Interviewer: The target is a bacterial PadR family transcriptional regulator: MTRGSHLGELEELVLLAAMRLGRDAYGAAIRRELRRRAGRAPSVSTIYVTLMRLEEKGFVRSRLGDSTSPRGGRPKRLFEPTPEGVEELQAARQVRERMWEGLEALEAGGAGGDGGG

The starting minibinder is: SGKPVILDEPGQEKLDERAMYVLNLVQDNLYPKARKRLLKKLKKALDRGDLEKVIETIAEIRQEVIENYDKEKFAKEIENIREIIEELRELLQ

Folding the sequences together gives this model.
């Protein structure tokens, strides 16, 4: 069987956002990271559904964050990619790399120095 | 009702995190039938950006917990939701 990835586009982006945020990956931060880095602004409910799907698949795990803040605020639910989630991100990237093989001119703008013709 | 509310970035982040708290609480704690109904209702309000309906639904969730669950076990959550409702109402003003 060919190894592909079972991540939808938004699942991949949410998982990547969680990777980038590290131990501070909470829902609003994930949404902000998607807006800032990917130009995407899904609703918080969409991000919630995506995180639940990722957790159900075993690609993310959640915990209640540290509430040692002197102000006594409500703890935030933090999301962390699992080792399985990281492997799935790598598989997704490899699929994209295979599909891009031979199309590098699209990235370079076509000015290339290829003298072979 | 249903009038769009323009939120600055801190206000939007507040809404997002308070909504996430309530979504997680409902997912983790409510019985299946109420959970499905109230999650659907809250998600719909959030998708529409209908802050009044978001607040109304969160209040309904609070009442569900008060009426049908162990109040002592969920005392902190019940108070947290009350605070959330007040905070979100301030965003309407």
């Amino acid at each position: 069987m060919t190894r592909g990835s079972h991540l939808g586009e938004l699942e991949e982006l949410v998982l990547l956002a969680a990777m980038r945020l590290g131990r501070d990956a909470y829902g609003a931060a994930i949404r902000r990271e998607l807006r800032r880095r990917a130009g995407r602004a899904p609703s918080v409910s969409t991000i919630y559904v995506t995180l639940m799907r990722l957790e159900e698949k075993g690609f993310v795990r959640s915990r209640l964050g540290d509430s040692t803040s002197p102000r006594g605020g409500r703890p935030k639910r933090l999301f962390e990619p699992t080792p399985e989630g990281v492997e799935e991100l790598q598989a997704a990237r490899q699929v994209r790399e295979r599909m891009w093989e031979g199309l590098e001119a699209l990235e370079a703008g076509g000015a290339g120095g290829d003298g072979g013709g | 009702s249903g009038k769009p509310v323009i939120l600055d970035e801190p206000g939007q982040e507040k809404l997002d995190e308070r909504a996430m708290y309530v979504l997680n609480l409902v997912q983790d704690n409510l019985y299946p039938k109420a959970r499905k109904r109230l999650l659907k209702k809250l998600k719909k309000a959030l998708d529409r950006g209908d802050l009044e309906k978001v607040i109304e639904t969160i209040a309904e969730i609070r009442q569900e917990v008060i009426e049908n669950y162990d109040k002592e076990k969920f005392a902190k959550e019940i108070e947290n939701i009350r605070e959330i409702i007040e905070e979100l109402r301030e965003l309407l003003q």

None of these binders has been made or tested, so every structure and outcome is a prediction.

Can the variant with K43R and E87W out-bind the starting design?

Designer: No, it is predicted to fall far short. Binder K43, on helix 2, rests against target S45 and V49, while binder E87, on helix 4, forms a salt bridge with target R74. The variant cannot be placed reliably on the target, so neither replacement can be singled out.

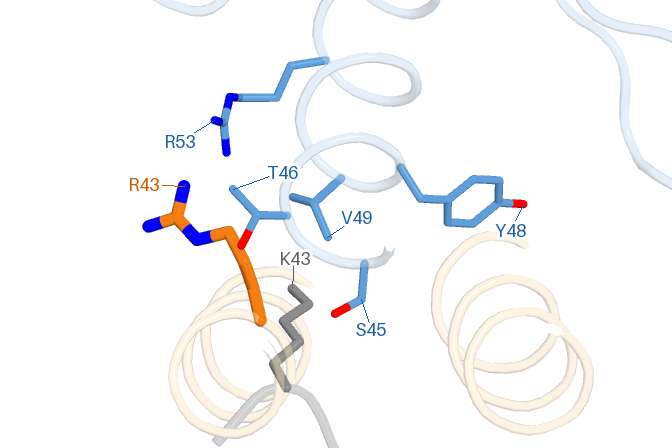
Binder K43R near target S45, T46, Y48, V49 and R53, with the old side chain gray, the new one orange and target residues blue. In every panel, a dashed line is a polar contact in that particular model; the text follows the consensus of the predictions, so the two can differ.

Interviewer: Should L23V be considered a downgrade?

Designer: Yes, a large predicted downgrade. Leucine and valine at this helix 1 position both touch target Y48, so the contacts alone don't explain it. The shorter, beta-branched valine may fit less snugly or weaken the helix.

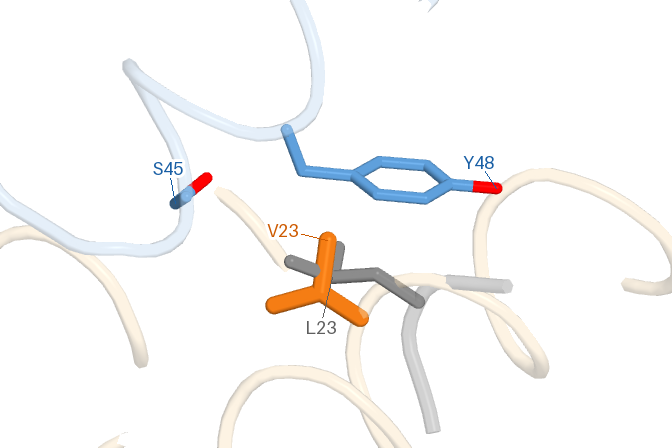
Binder L23V beside target S45 and Y48.

Interviewer: Is E17F with L23S favourable for binding?

Designer: No, it is predicted to be very unfavourable, with no dependable binding arrangement. Originally, binder E17 on helix 1 lies against target Y26 and A28, and binder L23 against target Y48. Small, polar serine probably covers that ring poorly, but either replacement could be responsible.

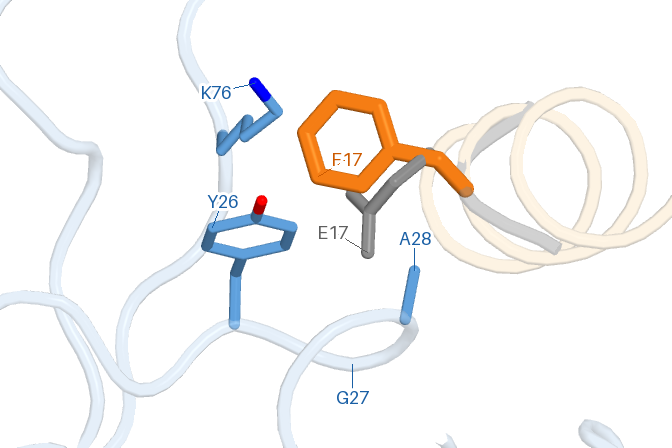
Binder E17F, overlaid on the earlier pose, with target Y26, G27, A28 and K76.

Interviewer: Would you expect N24F to loosen the binder's hold?

Designer: No, the predicted hold tightens. On helix 1, asparagine touches only target R77, whereas phenylalanine also reaches Y48, M52 and F79. Its ring seems to fill a largely hydrophobic patch that the small amide leaves open. Binder M20 also gains contact with target I47. This variant becomes the current lead.

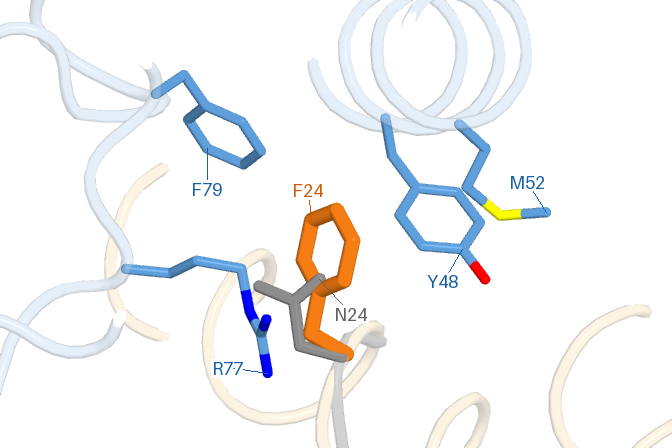
Binder N24F among target Y48, M52, R77 and F79.

Interviewer: Can L39K out-bind the current lead?

Designer: No, its predicted binding falls short. Lysine on helix 2 still meets target Y48, as leucine does, but a charged group may be costly in this nonpolar contact.

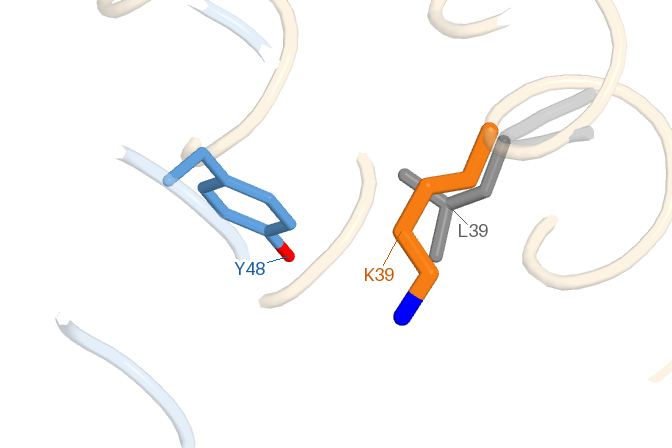
Binder L39K beside target Y48.

Interviewer: Is M20F with K43M a downgrade?

Designer: No, a predicted upgrade. On helix 1, F20 keeps methionine's contacts with target G27, I47 and Y48 and adds A28 and V44. Binder M43 touches target S45 and Y48, as lysine does in the lead, but without the charge. Fuller nonpolar packing may outweigh the contacts lost between binder E17 and target K76 and between binder L46 and target S45. The credit cannot be divided, and both replacements join N24F in the current lead.

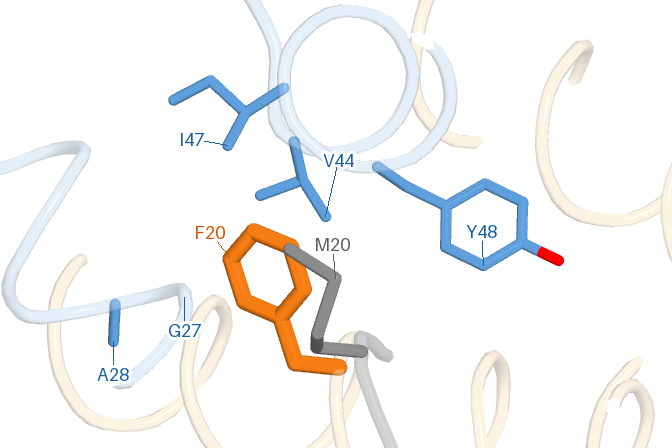
Binder M20F among target G27, A28, V44, I47 and Y48.

Interviewer: Could you say whether E86K is favourable?

Designer: It is predicted to be neutral, and is not kept. Neither side chain at this helix 4 position steadily contacts the target, which probably explains why reversing the charge matters little.

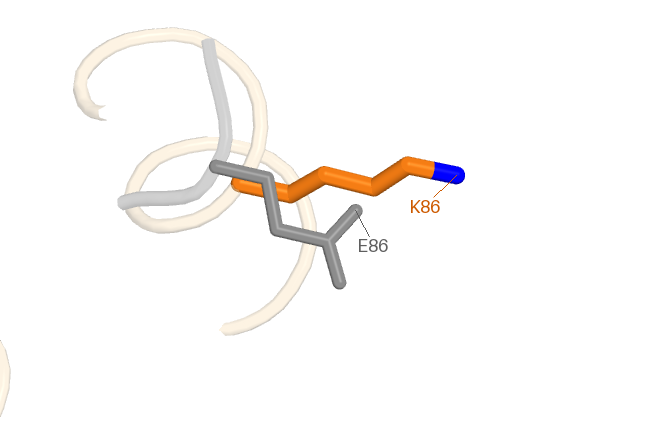
Binder E86K, with no target residue close enough to draw.

Interviewer: Would L23W with F24L loosen the hold?

Designer: Yes, the modelled hold loosens greatly. Binder W23 keeps target Y48 and adds S45, but binder L24 retains only target Y48 and R77, giving up M52 and F79. Binder Q27 loses its hydrogen bond to target Y48 and its contact with M52, and binder L39 also parts from that tyrosine. Tryptophan may crowd its neighbours while leucine underfills the patch.

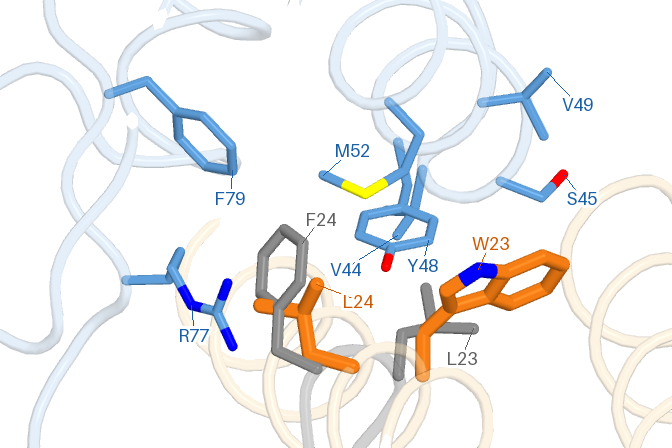
Binder F24L and L23W with target V44, S45, Y48, V49, M52, R77 and F79.

Interviewer: Can D16Y with N80Q out-bind the current lead?

Designer: No, it is predicted to bind less well. On helix 1, D16Y trades a salt bridge with target R31 for a hydrogen bond, keeping target V44 but losing A28. On helix 4, Q80 stays against target R74 and adds a hydrogen bond to it. The lost charge pairing plausibly costs more than the new bonds return.

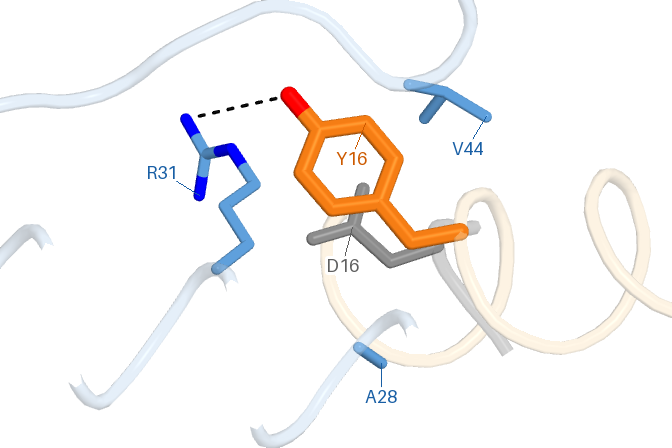
Binder D16Y with target A28, R31 and V44.

Interviewer: Should L39V count as a downgrade?

Designer: No, the prediction is essentially a lateral move, so leucine stays. Valine preserves the contact with target Y48, and binder M43 picks up target V49. Taken with the lysine variant, this suggests that being nonpolar matters more here than exact size.

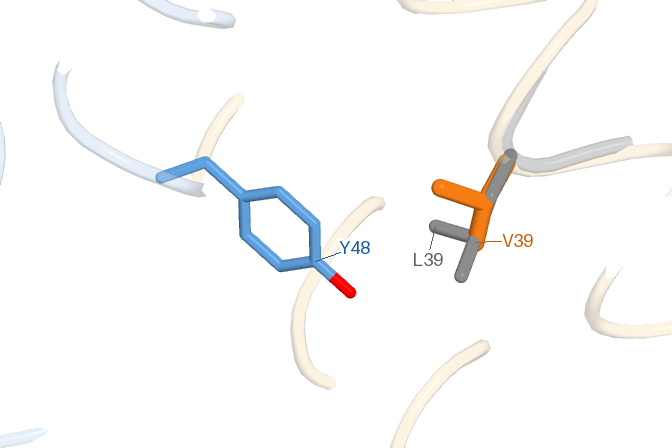
Binder L39V beside target Y48.

Interviewer: Is E13D with D28S a favourable change?

Designer: No, it is computed to be strongly unfavourable. Both sit on helix 1. Binder E13 forms salt bridges with target R32 and R35, while the shorter aspartate holds no lasting contact. Binder D28 pairs with target R77, which serine only grazes. The binder shifts, separating its D16 from the charge of target R31, its F20 from target A28 and its Y21 from target R74. These acids may together hold the helix in register.

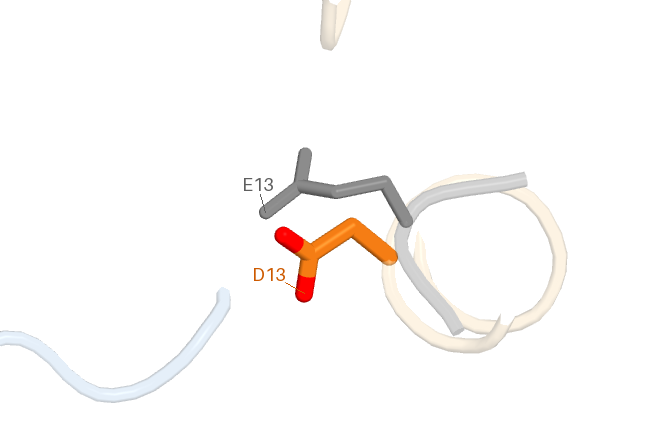
Binder E13D, with the old binder overlaid on the new pose and no target residue close enough to draw.

Interviewer: Would you expect R18G with I66K to loosen the hold?

Designer: No, the predicted hold is about the same, and neither is kept. Glycine on helix 1 removes a positive charge near target R74 and makes no steady contact itself. Any relief from repulsion may be offset by its flexibility. Binder position 66, on helix 3, has no stable target contact either way.

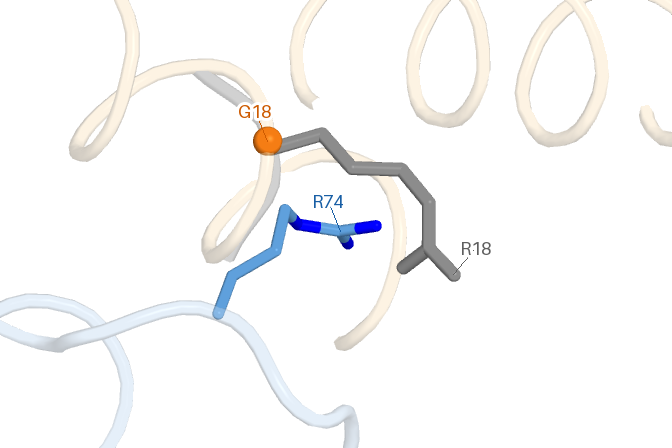
Binder R18G near target R74.

Interviewer: Can E17W out-bind the current lead?

Designer: No, it falls far short in the prediction. In this lead, binder E17 forms a salt bridge with target K76. Tryptophan lies against target Y26 and K76 instead, and the binder moves. Lost charge pairing, added bulk or both could be the cause.

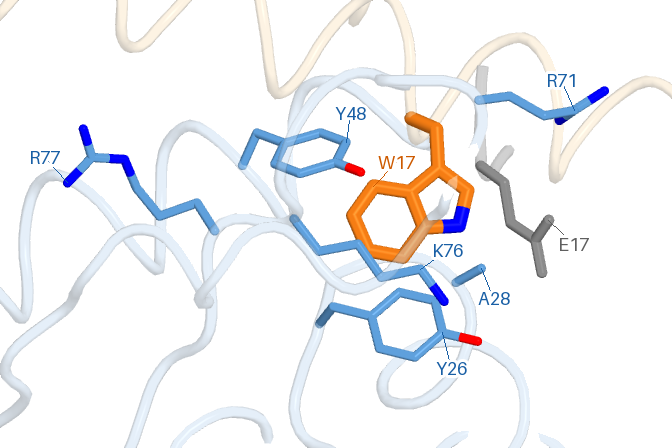
Binder E17W with target Y26, A28, Y48, R71, K76 and R77.

Interviewer: Is F20Y with M43Y a downgrade?

Designer: Yes, a large predicted downgrade. Binder Y20 gains a hydrogen bond to the backbone of target V44 but loses target I47. Binder Y43 adds target V49, while binder L39 loses target Y48. The hydroxyl at position 20 may keep the ring from seating fully, or the ring at 43 may displace a neighbour.

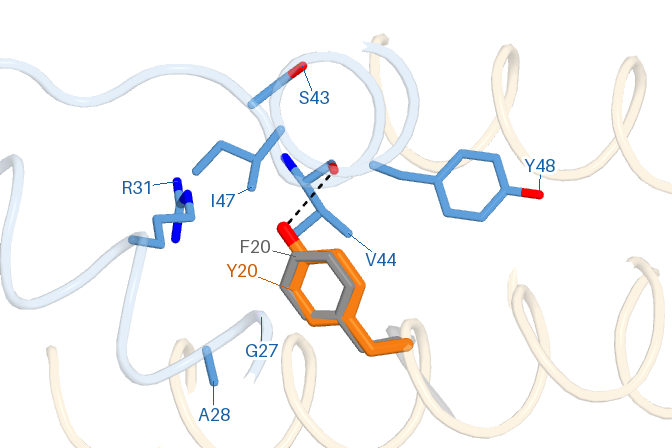
Binder F20Y among target G27, A28, R31, S43, V44, I47 and Y48.

Interviewer: Could you say whether Y21M with Q27Y favours binding?

Designer: It is predicted to be highly unfavourable. On helix 1, M21 still touches target R74, but binder Y27 keeps only target M52, losing glutamine's hydrogen bond and packing with target Y48. The binder repositions: its E9, E13 and D16 gain target R31, V44 and S45, respectively. Its D16 loses the salt bridge to target R31, however, and its F20 leaves target G27 and A28. The new contacts apparently cannot compensate.

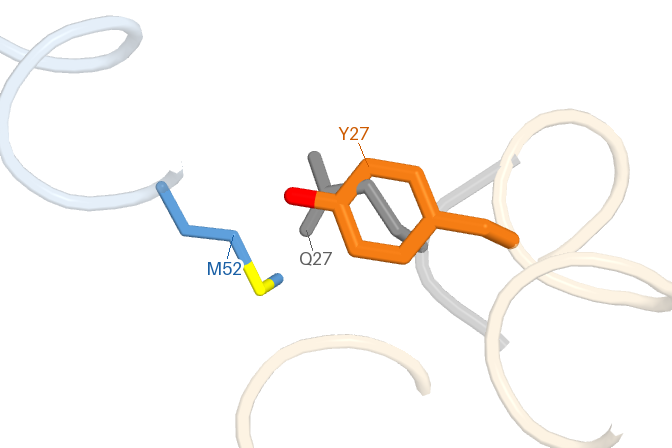
Binder Q27Y beside target M52, with the old binder overlaid on the new pose.

Interviewer: Would E87F loosen the hold?

Designer: No, the computed hold is essentially unchanged, and glutamate stays. Phenylalanine gives up the salt bridge to target R74 and finds no steady partner, while binder R18 settles against that arginine. This bridge seems dispensable, perhaps because binder E83 also pairs with target R74.

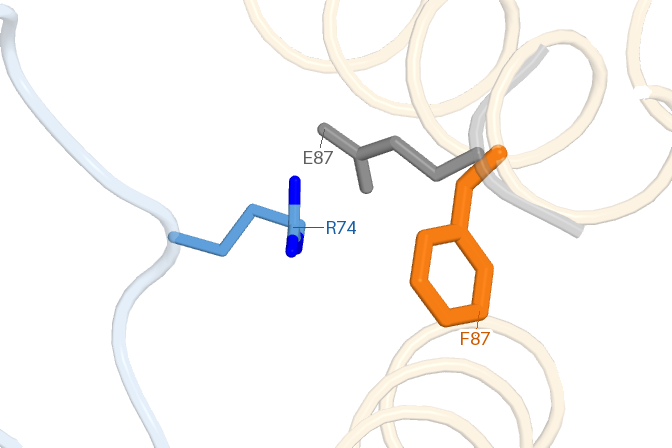
Binder E87F near target R74.

Interviewer: Can R18G with M43R out-bind the current lead?

Designer: No, it is a predicted tie, so the lead stands. Glycine again removes the like charge near target R74. Binder R43 keeps methionine's contacts with target S45 and Y48, adding a hydrogen bond to S45 and contact with V49. Its long aliphatic stem may stand in for methionine.

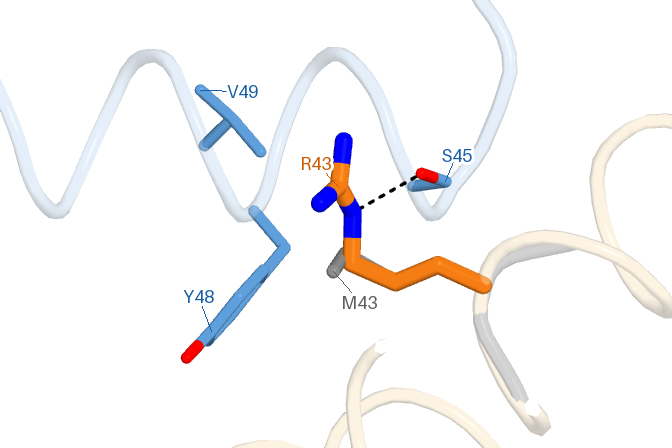
Binder M43R with target S45, Y48 and V49.

Interviewer: Which design is best overall?

Designer: The one carrying M20F, N24F and K43M, which has a confidently modelled interface and is predicted to bind far better than the start: SGKPVILDEPGQEKLDERAFYVLFLVQDNLYPKARKRLLKKLMKALDRGDLEKVIETIAEIRQEVIENYDKEKFAKEIENIREIIEELRELLQ

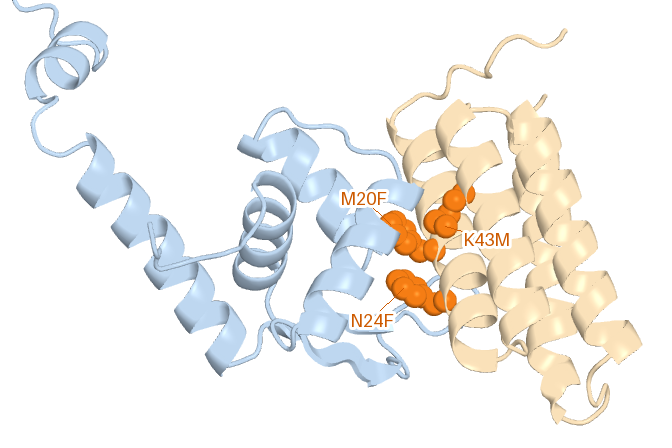
The final complex, with the target pale blue, the binder pale orange and side chains that differ from the start as orange spheres.

Interviewer: What does this target want from a binder?

Designer: The predictions favour a hydrophobic centre around target Y48, supplied mainly by helix 1. That means phenylalanine at binder positions 20 and 24, leucine at 23, a hydrogen-bonding glutamine at 27 and a nonpolar residue at 39. A long, flexible side chain appears to suit position 43.

Around that centre, they favour acids facing the target's basic residues: binder E13 with target R32 and R35, binder D16 with target R31, binder E17 with target K76, and binder D28 with target R77. Binder positions 18, 66, 86 and 87 look more forgiving.

They argue against shortening binder L23, putting lysine at 39 or putting tryptophan at 17. Paired replacements also warn, less specifically, against shortening or removing the other acids in that rim, tryptophan at 23, and tyrosine at 20, 27 or 43. Aromatic rings seem to help where they fill open nonpolar surface while leaving the surrounding hydrogen bonds and salt bridges intact.